The target was Deleted in autism protein 1 isoform X1, from Theria.

Target sequence: MTGQWSQSEHKRHLSSFPSDEGWPFAKYLGACGRMVAVNYVGEELWSYFNAPWEKRVDLAWQLMEIAEQLTNNDFEFALYLLDVSFDNFAVGPRDGKVIIVDAENVLVADKRLIRQNKPENWDVWYESKFDDCDKEACLSFSKEILCARATVDHNYYAVCQNLLSRHATWRGTSGGLLHDPPSEIAKDGRLEALLDECANPKKRYGRFQAAKELREYLAQLSNNVR

Starting minibinder: SRKKFILEIFAQILFQMIQQIISDPDGRPEQIKIIISMMKSMISMLSDDDGEDEDEFDFDGMSDEELDEELLESAEELLRRLKKMS

Structure prediction before any mutation:
Amino acid sequence: MTGQWSQSEHKRHLSSFPSDEGWPFAKYLGACGRMVAVNYVGEELWSYFNAPWEKRVDLAWQLMEIAEQLTNNDFEFALYLLDVSFDNFAVGPRDGKVIIVDAENVLVADKRLIRQNKPENWDVWYESKFDDCDKEACLSFSKEILCARATVDHNYYAVCQNLLSRHATWRGTSGGLLHDPPSEIAKDGRLEALLDECANPKKRYGRFQAAKELREYLAQLSNNVR
Amino acid sequence: SRKKFILEIFAQILFQMIQQIISDPDGRPEQIKIIISMMKSMISMLSDDDGEDEDEFDFDGMSDEELDEELLESAEELLRRLKKMS
Repeated sequence: MTGQWSQSEHKRHLSSFPSDEGWPFAKYLGACGRMVAVNYVGEELWSYFNAPWEKRVDLAWQLMEIAEQLTNNDFEFALYLLDVSFDNFAVGPRDGKVIIVDAENVLVADKRLIRQNKPENWDVWYESKFDDCDKEACLSFSKEILCARATVDHNYYAVCQNLLSRHATWRGTSGGLLHDPPSEIAKDGRLEALLDECANPKKRYGRFQAAKELREYLAQLSNNVR
Repeated sequence: SRKKFILEIFAQILFQMIQQIISDPDGRPEQIKIIISMMKSMISMLSDDDGEDEDEFDFDGMSDEELDEELLESAEELLRRLKKMS
């Protein structure tokens, strides 16, 4: 009868994970369920919706940088965020860093394997479609396509549509994190144009370019180019 | 630094995914393989061994038990490397 116990314990692996000071595994091993990401305790992103402009710009820059690094990185894995809303992110109270707090809706795509297997259209750039559904934080995507194409704009689409642009809607409030910019920023229309193109591009592959320019512009405004 | 910021975000996501796998009694071998491959890629990137491609890890013939062991070993190595960055 002892062998059944051993297999049960093996499949859980809770006692086998390393636990060290300052690492969340120790807390996870003592608790059941969904607690590990919460070791980075912070307020949800939504609580910053009406924060001062400079703070909102910094958070927006971090979100766009996260979208870029999850899409293009030296690991050659793309991590696509399938559920992007104000309650899926938190902000560290001491360091001001954006934290992803619910990774159960992250799709991992192995870009090396995609290039090796060459599924149909693997090298054709994929453009996400603007989602005009009535549900808050709705996203349009295909898991099959996301796992089959090497170049995909999904993360920029998700962040720009659901968090940053005027198309974002959450808890009955319309507008994204970058709502009501100061007149000095708003007057030349550049921010609004970048946000609109990133959320709902008019040009072929326009979201890729708009996301790049938006990241650079937000870095400039937030002094994160440092 | 910017490099450290990016690695911390990837580590956060990665370890959340490991916790989900451990908590789910219906674990999926294909997700475990992808996560192991991603951890090995991160470990390789954190190595000072520039320009040397690590051979792709071969999962062929591995049992569920062997996959779980490899997941834990890779997670321990990644944790060790990330702590050296601190």

Every structure and binding outcome here was computed, and none was measured.

We begin with the binder substitutions F10M, I13E, E65Y and D68E. Once they were made, the binder was predicted to grip the target far more loosely than the starting design, our current lead. Its first helix had set F10 and I13 against a hydrophobic patch including the target's L70 and L79, while binder positions 65 and 68 touched little or nothing. The variant could not be placed reliably, so we have no new contacts to read. Burying a glutamate's charge at 13 was a plausible cause, though untested alone.

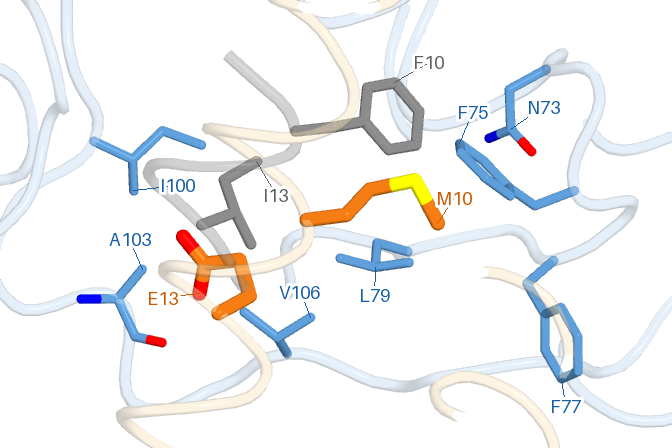
F10M and I13E near the target's F75, L79, I100 and V106, with old side chains gray, new ones orange and target residues blue. Each close-up shows one of several predicted models, with close polar atoms joined by dashes; the description keeps to bonds found in a majority of the models.

Under F5L, I6M, I34V and S37A, predicted binding was preserved. In a shifted pose, methionine at 6 left the target's Q69 for N73, D74 and F75. The smaller V34 still reached the target's V108, while L5 and A37 only grazed the surface. Contacts seemed to have been traded without net benefit, and the current lead stayed.

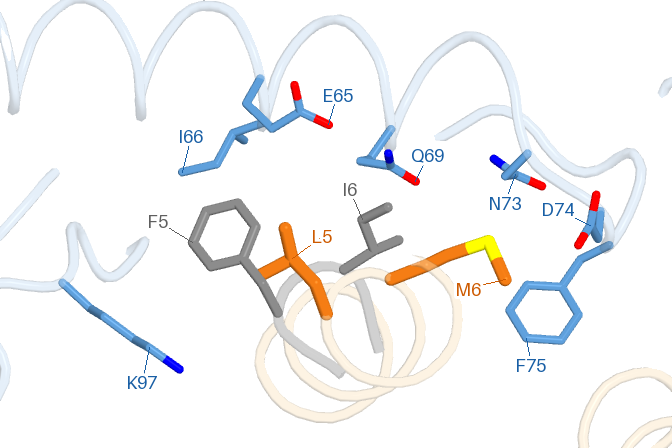
I6M and F5L beside the target's E65, Q69, N73, D74 and F75.

With S37Y alone, the modelled binder held the target about as firmly. Like the serine in the second helix, the tyrosine lay against the target's F77, and it added a hydrogen bond to the target's R112. But the binder moved, and its S41 lost a hydrogen bond to the backbone of target F75, perhaps cancelling the gain. The tyrosine was not kept.

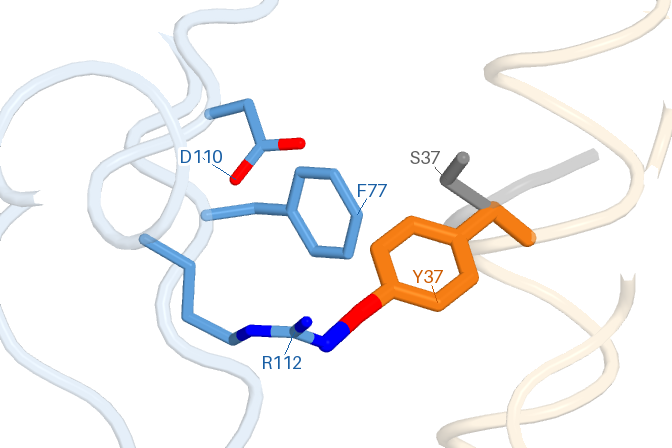
S37Y with the target's F77, D110 and R112.

The prediction for F5N, F15Y, M38F and M45L placed them level with the current lead. Binder residue 15 kept its ring against the target's F25, exchanging W23 for Y28. The new F38 added the target's F75 to F77 and L79, L45 kept the methionine's partners, and N5 met the target's K97. These surfaces apparently accepted other side chains of similar character, but nothing was carried forward.

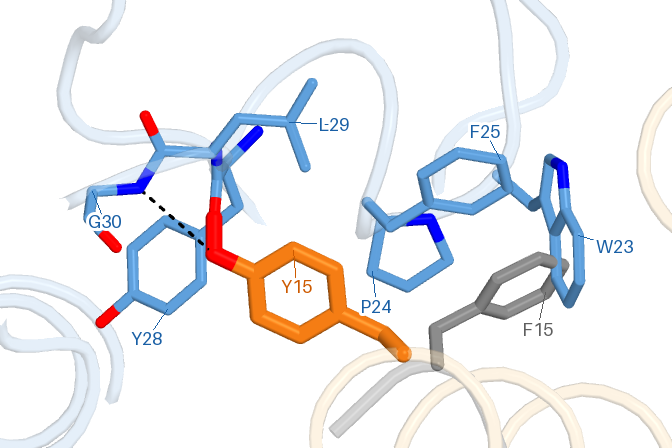
F15Y among the target's W23, F25 and Y28.

For predicted binding, Q12W, I34M, E69I and L79F were neutral. Tryptophan at 12 traded the target's Y40 for F25 and I100, hydrogen bonding to the latter's backbone. The longer M34 spread from the target's V108 to F77 and D110. In the third helix, residue 79 moved from the target's W23 to F25, and 69 stayed clear. The added bulk brought no evident advantage and was dropped.

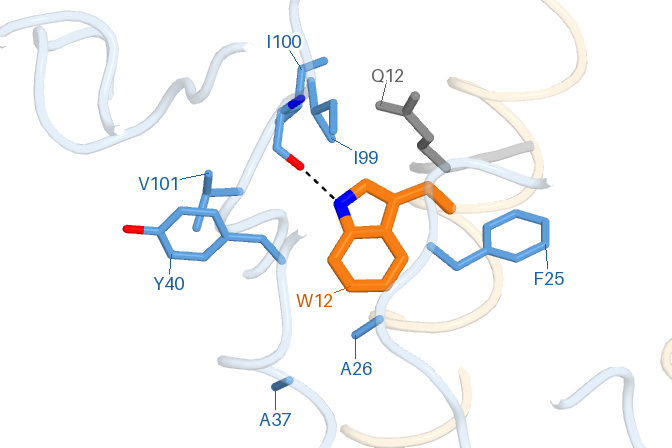
Q12W near the target's F25, Y40 and I100.

Once F5Y, I22R, S37T and L79A were made, the binder was expected to grip about as tightly as the current lead, which remained. Arginine at 22 gave up the isoleucine's contacts with the target's L14 and F17, and alanine at 79 let go of the target's W23. Meanwhile Y5 met the target's K97, and T37 stayed on F77. Those lost hydrophobic contacts were probably dispensable.

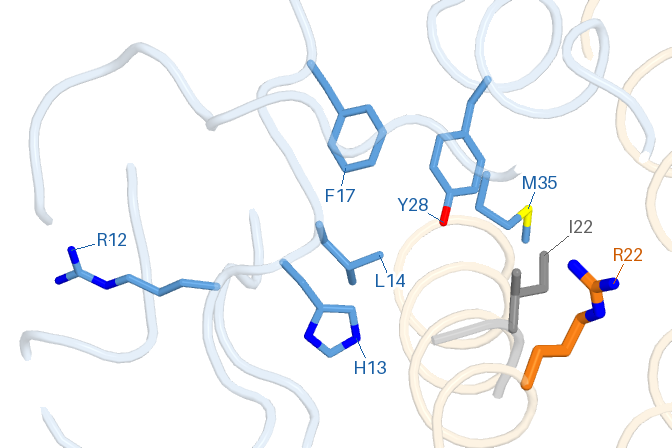
I22R near the target's L14, F17 and Y28.

Predicted binding under I13V, M17F, I18V and M45W was preserved. Valine at 13 kept the target's L79 and I100 but lost L70 and V106. One helical turn along, the larger F17 picked up the target's V106, possibly compensating. The binder's V18 lost the target's F17, and W45 found no new partners. The current lead was unchanged.

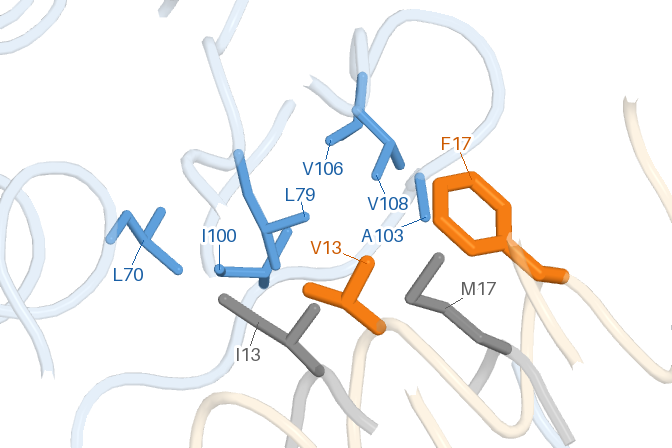
I13V and M17F against the target's L70, L79, I100, V106 and V108.

With I13M, F15I, E69L and L79M, the binder held the target about as firmly in the prediction. Methionine at 13 retained all the isoleucine's partners, so this site seemed to need hydrophobic character more than one exact shape. Residue 15 left the target's W23 and F25 for M35, M79 stayed on the target's W23, and L69 remained off the interface. None was adopted.

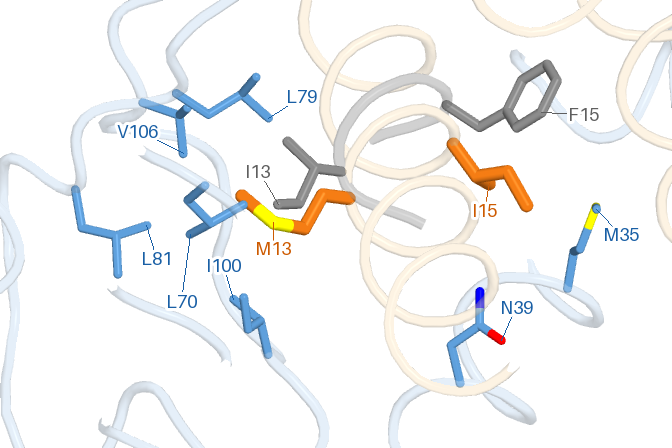
I13M and F15I with the target's M35, L70, L79, I100 and V106.

The computed result for F5N, Q19N, E56K and E65N fell below the current lead. The shorter amide at 19 lost a hydrogen bond to the backbone of target V36, while binder positions 5, 56 and 65 had little contact before or after. F5N had already been tolerated in other company. Perhaps more telling, the binder's F10 and I13 both slipped off the target's L70. The variant was set aside.

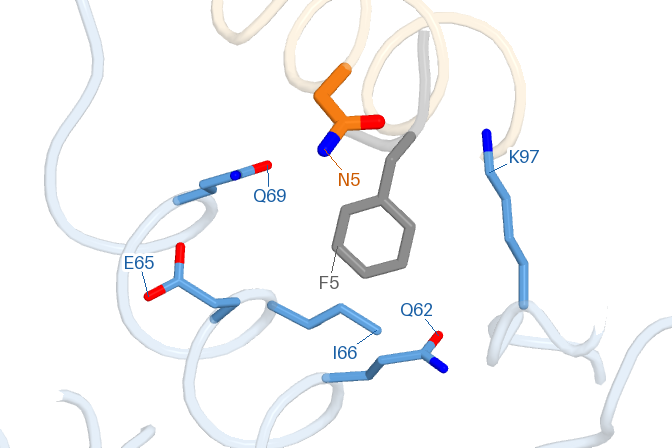
F5N near the target's E65, Q69 and K97.

For binding to the target, D68M was predicted to be beneficial. The aspartate in the third helix had only brushed the target's H13, whereas in the new pose the methionine rested against the target's W5. A flexible, sulfur-containing side chain suits an aromatic face, which may explain the gain, although the binder's F5 also settled against target Q69. This substitution earned its credit alone, and the variant became the current lead.

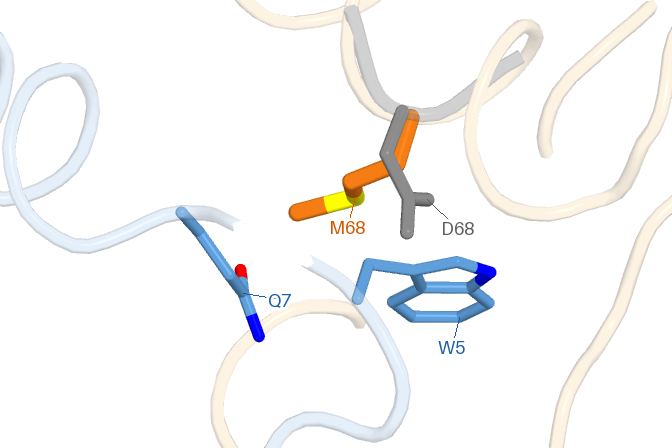
D68M near the target's W5 and Q7, with the old binder laid onto the new pose.

Once I9L, Q19A, D64P and L79A were added, the binder was predicted to grip more tightly than the current lead. Leucine at 9 kept the target's I66 and L70, A19 lost the target's M35, and residue 64 stayed out of contact. As the binder shifted, residue 79 traded the target's F17 and P18 for F25. The contacts did not explain the gain, and all four substitutions went forward together.

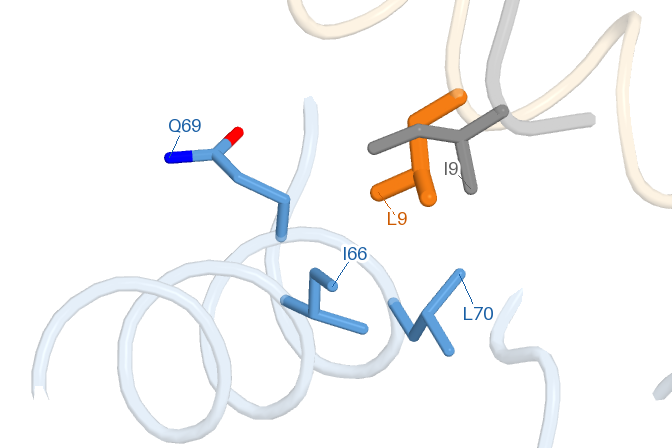
I9L beside the target's I66, Q69 and L70.

Under I6F, Q20L, I22L and S37F, computed binding was preserved. The ring at 6 kept the target's F75 and swapped Q69 for N73. The binder's L20 added the target's A103 to E104, F37 engaged the target's F77 more fully, and L22 stayed marginal. However, the binder's L7 and I13 lost the target's F75 and V106, respectively. Gains and losses may have balanced, and the current lead stood.

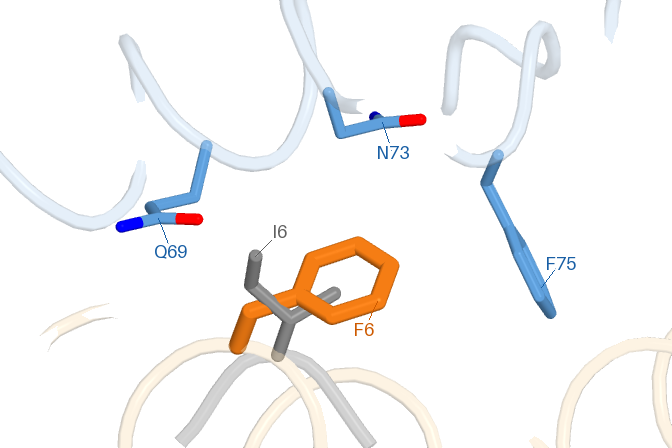
I6F with the target's Q69, N73 and F75.

With F5R, the modelled binder held the target about as firmly. The phenylalanine had lain against the target's E65 and Q69. Arginine might have paired with that glutamate, but it merely skimmed Q69. Position 5 had now tolerated aromatic, aliphatic, polar and charged residues, suggesting that it contributed little. Phenylalanine stayed.

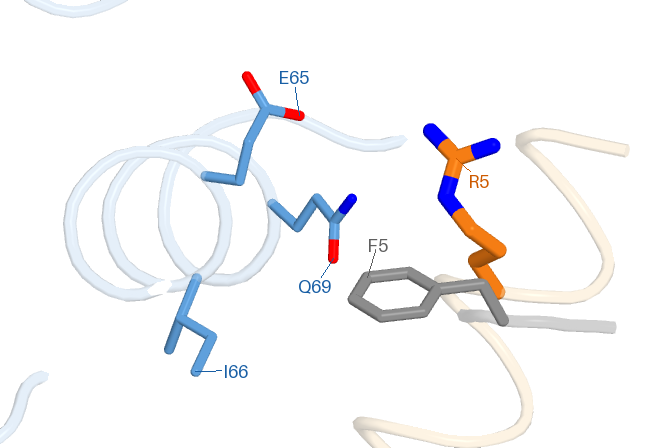
F5R near the target's E65, I66 and Q69.

The prediction placed I6T, Q20M, S41K and E73K above the current lead. Threonine at 6 kept the isoleucine's contacts with the target's Q69 and F75 and added a hydrogen bond to Q69, a good match for a partly polar site. Methionine at 20 extended from the target's E104 to A103 and W5. Residue 41 moved from the target's F77 to F75, and 73 stayed clear. The binder's R2 also gained a salt bridge with target E65. Any of these gains could have helped, and the whole set was kept.

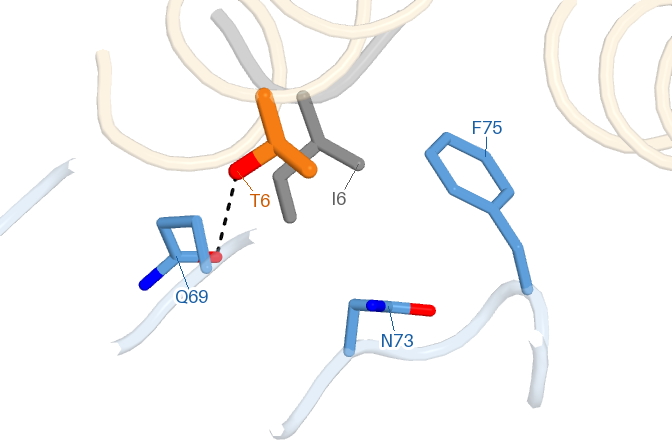
I6T with the target's Q69, N73 and F75.

For predicted binding, I18A, A19E, I34V and A79D were detrimental. Binder positions 18, 19 and 79 had no lasting contact before or after, and V34 still reached the target's V108. Elsewhere, the binder's Q12 lost target I99, and its L82 lost target W23. The substituted residues' contacts offered no explanation, though smaller side chains and new charges might have disturbed the binder's own packing. The variant was dropped.

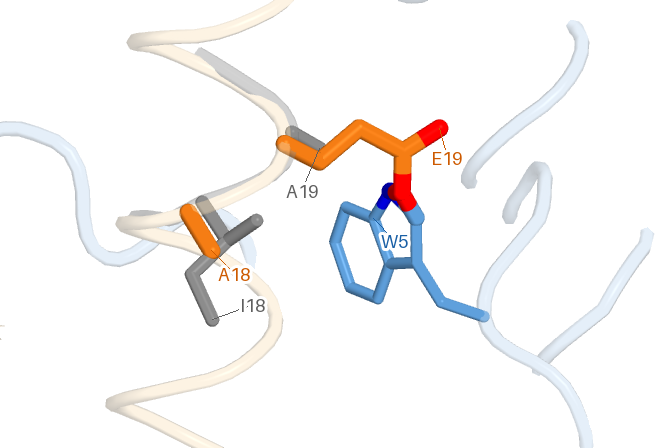
A19E and I18A with the target's W5, the old binder laid onto the new pose.

Once L9I, F10Y, Q16E and L82G were made, the binder was expected to grip far more loosely than the current lead. Tyrosine at 10 hydrogen bonded to the target's N73 and the backbone of L70 and F77, but lost F75. Glutamate at 16 traded a backbone bond with target I100 for bonds with D102 and A103, bringing negative charge to an already acidic loop. Glycine at 82 nearly lost the target's W23 and may have loosened its own helix, while I9 kept the leucine's partners. New hydrogen bonds need not repay the cost of burying polar groups. The culprit remained uncertain, and nothing was kept.

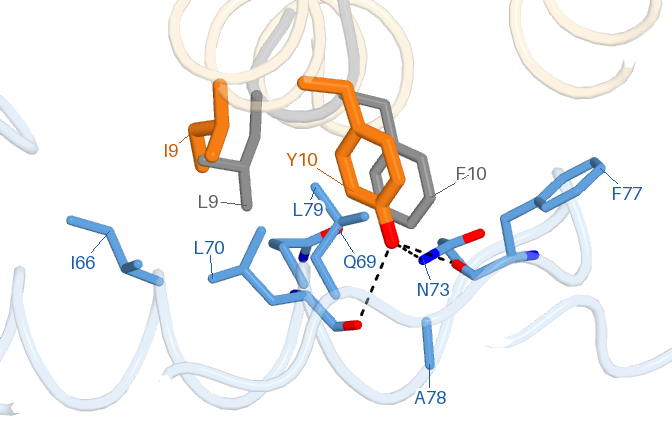
F10Y and L9I among the target's I66, L70, N73, F77 and L79.

Binding under A11L, A19I, M20Q and E76D was predicted to be preserved. Glutamine at 20 kept the target's E104 but gave up W5 and A103, suggesting that the methionine's extra reach was not essential. Residue 11 lost the target's W23, I19 just brushed the target's Y28, and 76 stayed out of contact. The current lead remained.

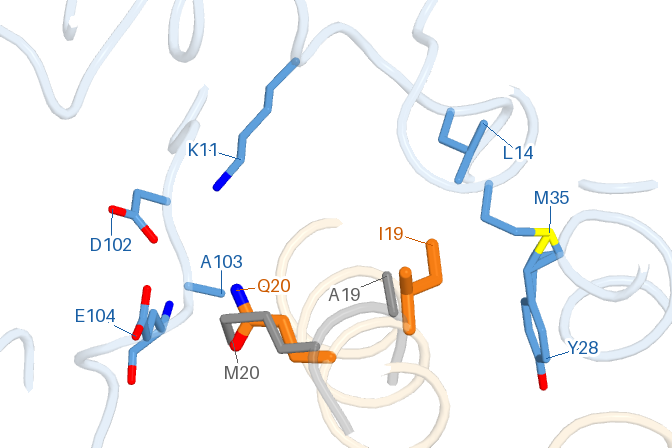
M20Q and A19I near the target's Y28, A103 and E104.

With Q12N, G27P, M45E and K83R, the binder was predicted to hold the target more firmly. The shorter N12 lost the target's I99 but kept the hydrogen bond to the backbone of I100, and the binder's Q16 gained one to the backbone of target D102. Previously out of contact, residue 83 now met the target's W23, whose ring suits arginine's flat, charged group. The binder's E45 kept target F75 and left D74, while P27 touched nothing but may have stiffened its loop. With the credit undivided, this variant became the current lead.

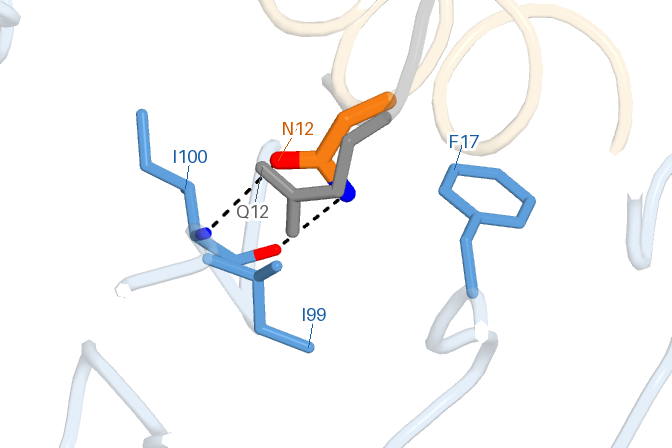
Q12N beside the target's F17, I99 and I100.

That design was the best overall, with a confidently modelled interface and predicted binding far better than at the start. It carried I6T, I9L, Q12N, Q19A, Q20M, G27P, S41K, M45E, D64P, D68M, E73K, L79A and K83R.

Final sequence: SRKKFTLELFANILFQMIAMIISDPDPRPEQIKIIISMMKKMISELSDDDGEDEDEFDFDGMSPEELMEELLKSAEELARRLRKMS

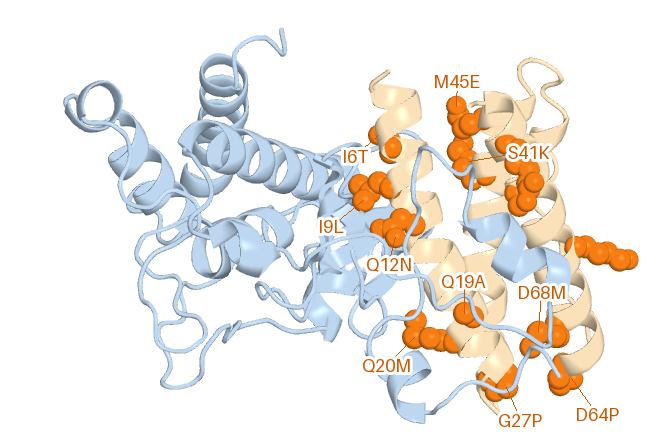
The final complex, with the target pale blue, the binder pale orange and side chains that differ from the start as orange spheres.

So what does this target want? The predictions favored a hydrophobic face on the binder's first helix, with L9, F10, I13 and M17 covering the target's I66, L70, F75, L79, I100, V106 and V108. From the second helix, nonpolar I34, M38 and M42 extended that cover across the target's F75, F77 and V108. Around this core, the favored designs used polar side chains: a small hydroxyl at 6 for the target's Q69, neutral amides at 12 and 16 for the backbone from target I100 to A103, and R2 and E8 for the target's E65 and K97.

In the third helix, the predictions favored methionine over aspartate at 68, the only gain traced to a single substitution. Arginine at 83, against the target's W23, came as part of a favorable set. Binder positions 5 and 37 accepted many side chains, and extra bulk there brought no clear benefit.

The predictions argued against replacing F10 or putting acidic residues at 13 or 16, although these changes were only seen together with others. They also cautioned against judging by new hydrogen bonds alone, and favored keeping the hydrophobic core seated on the target's L70 and L79.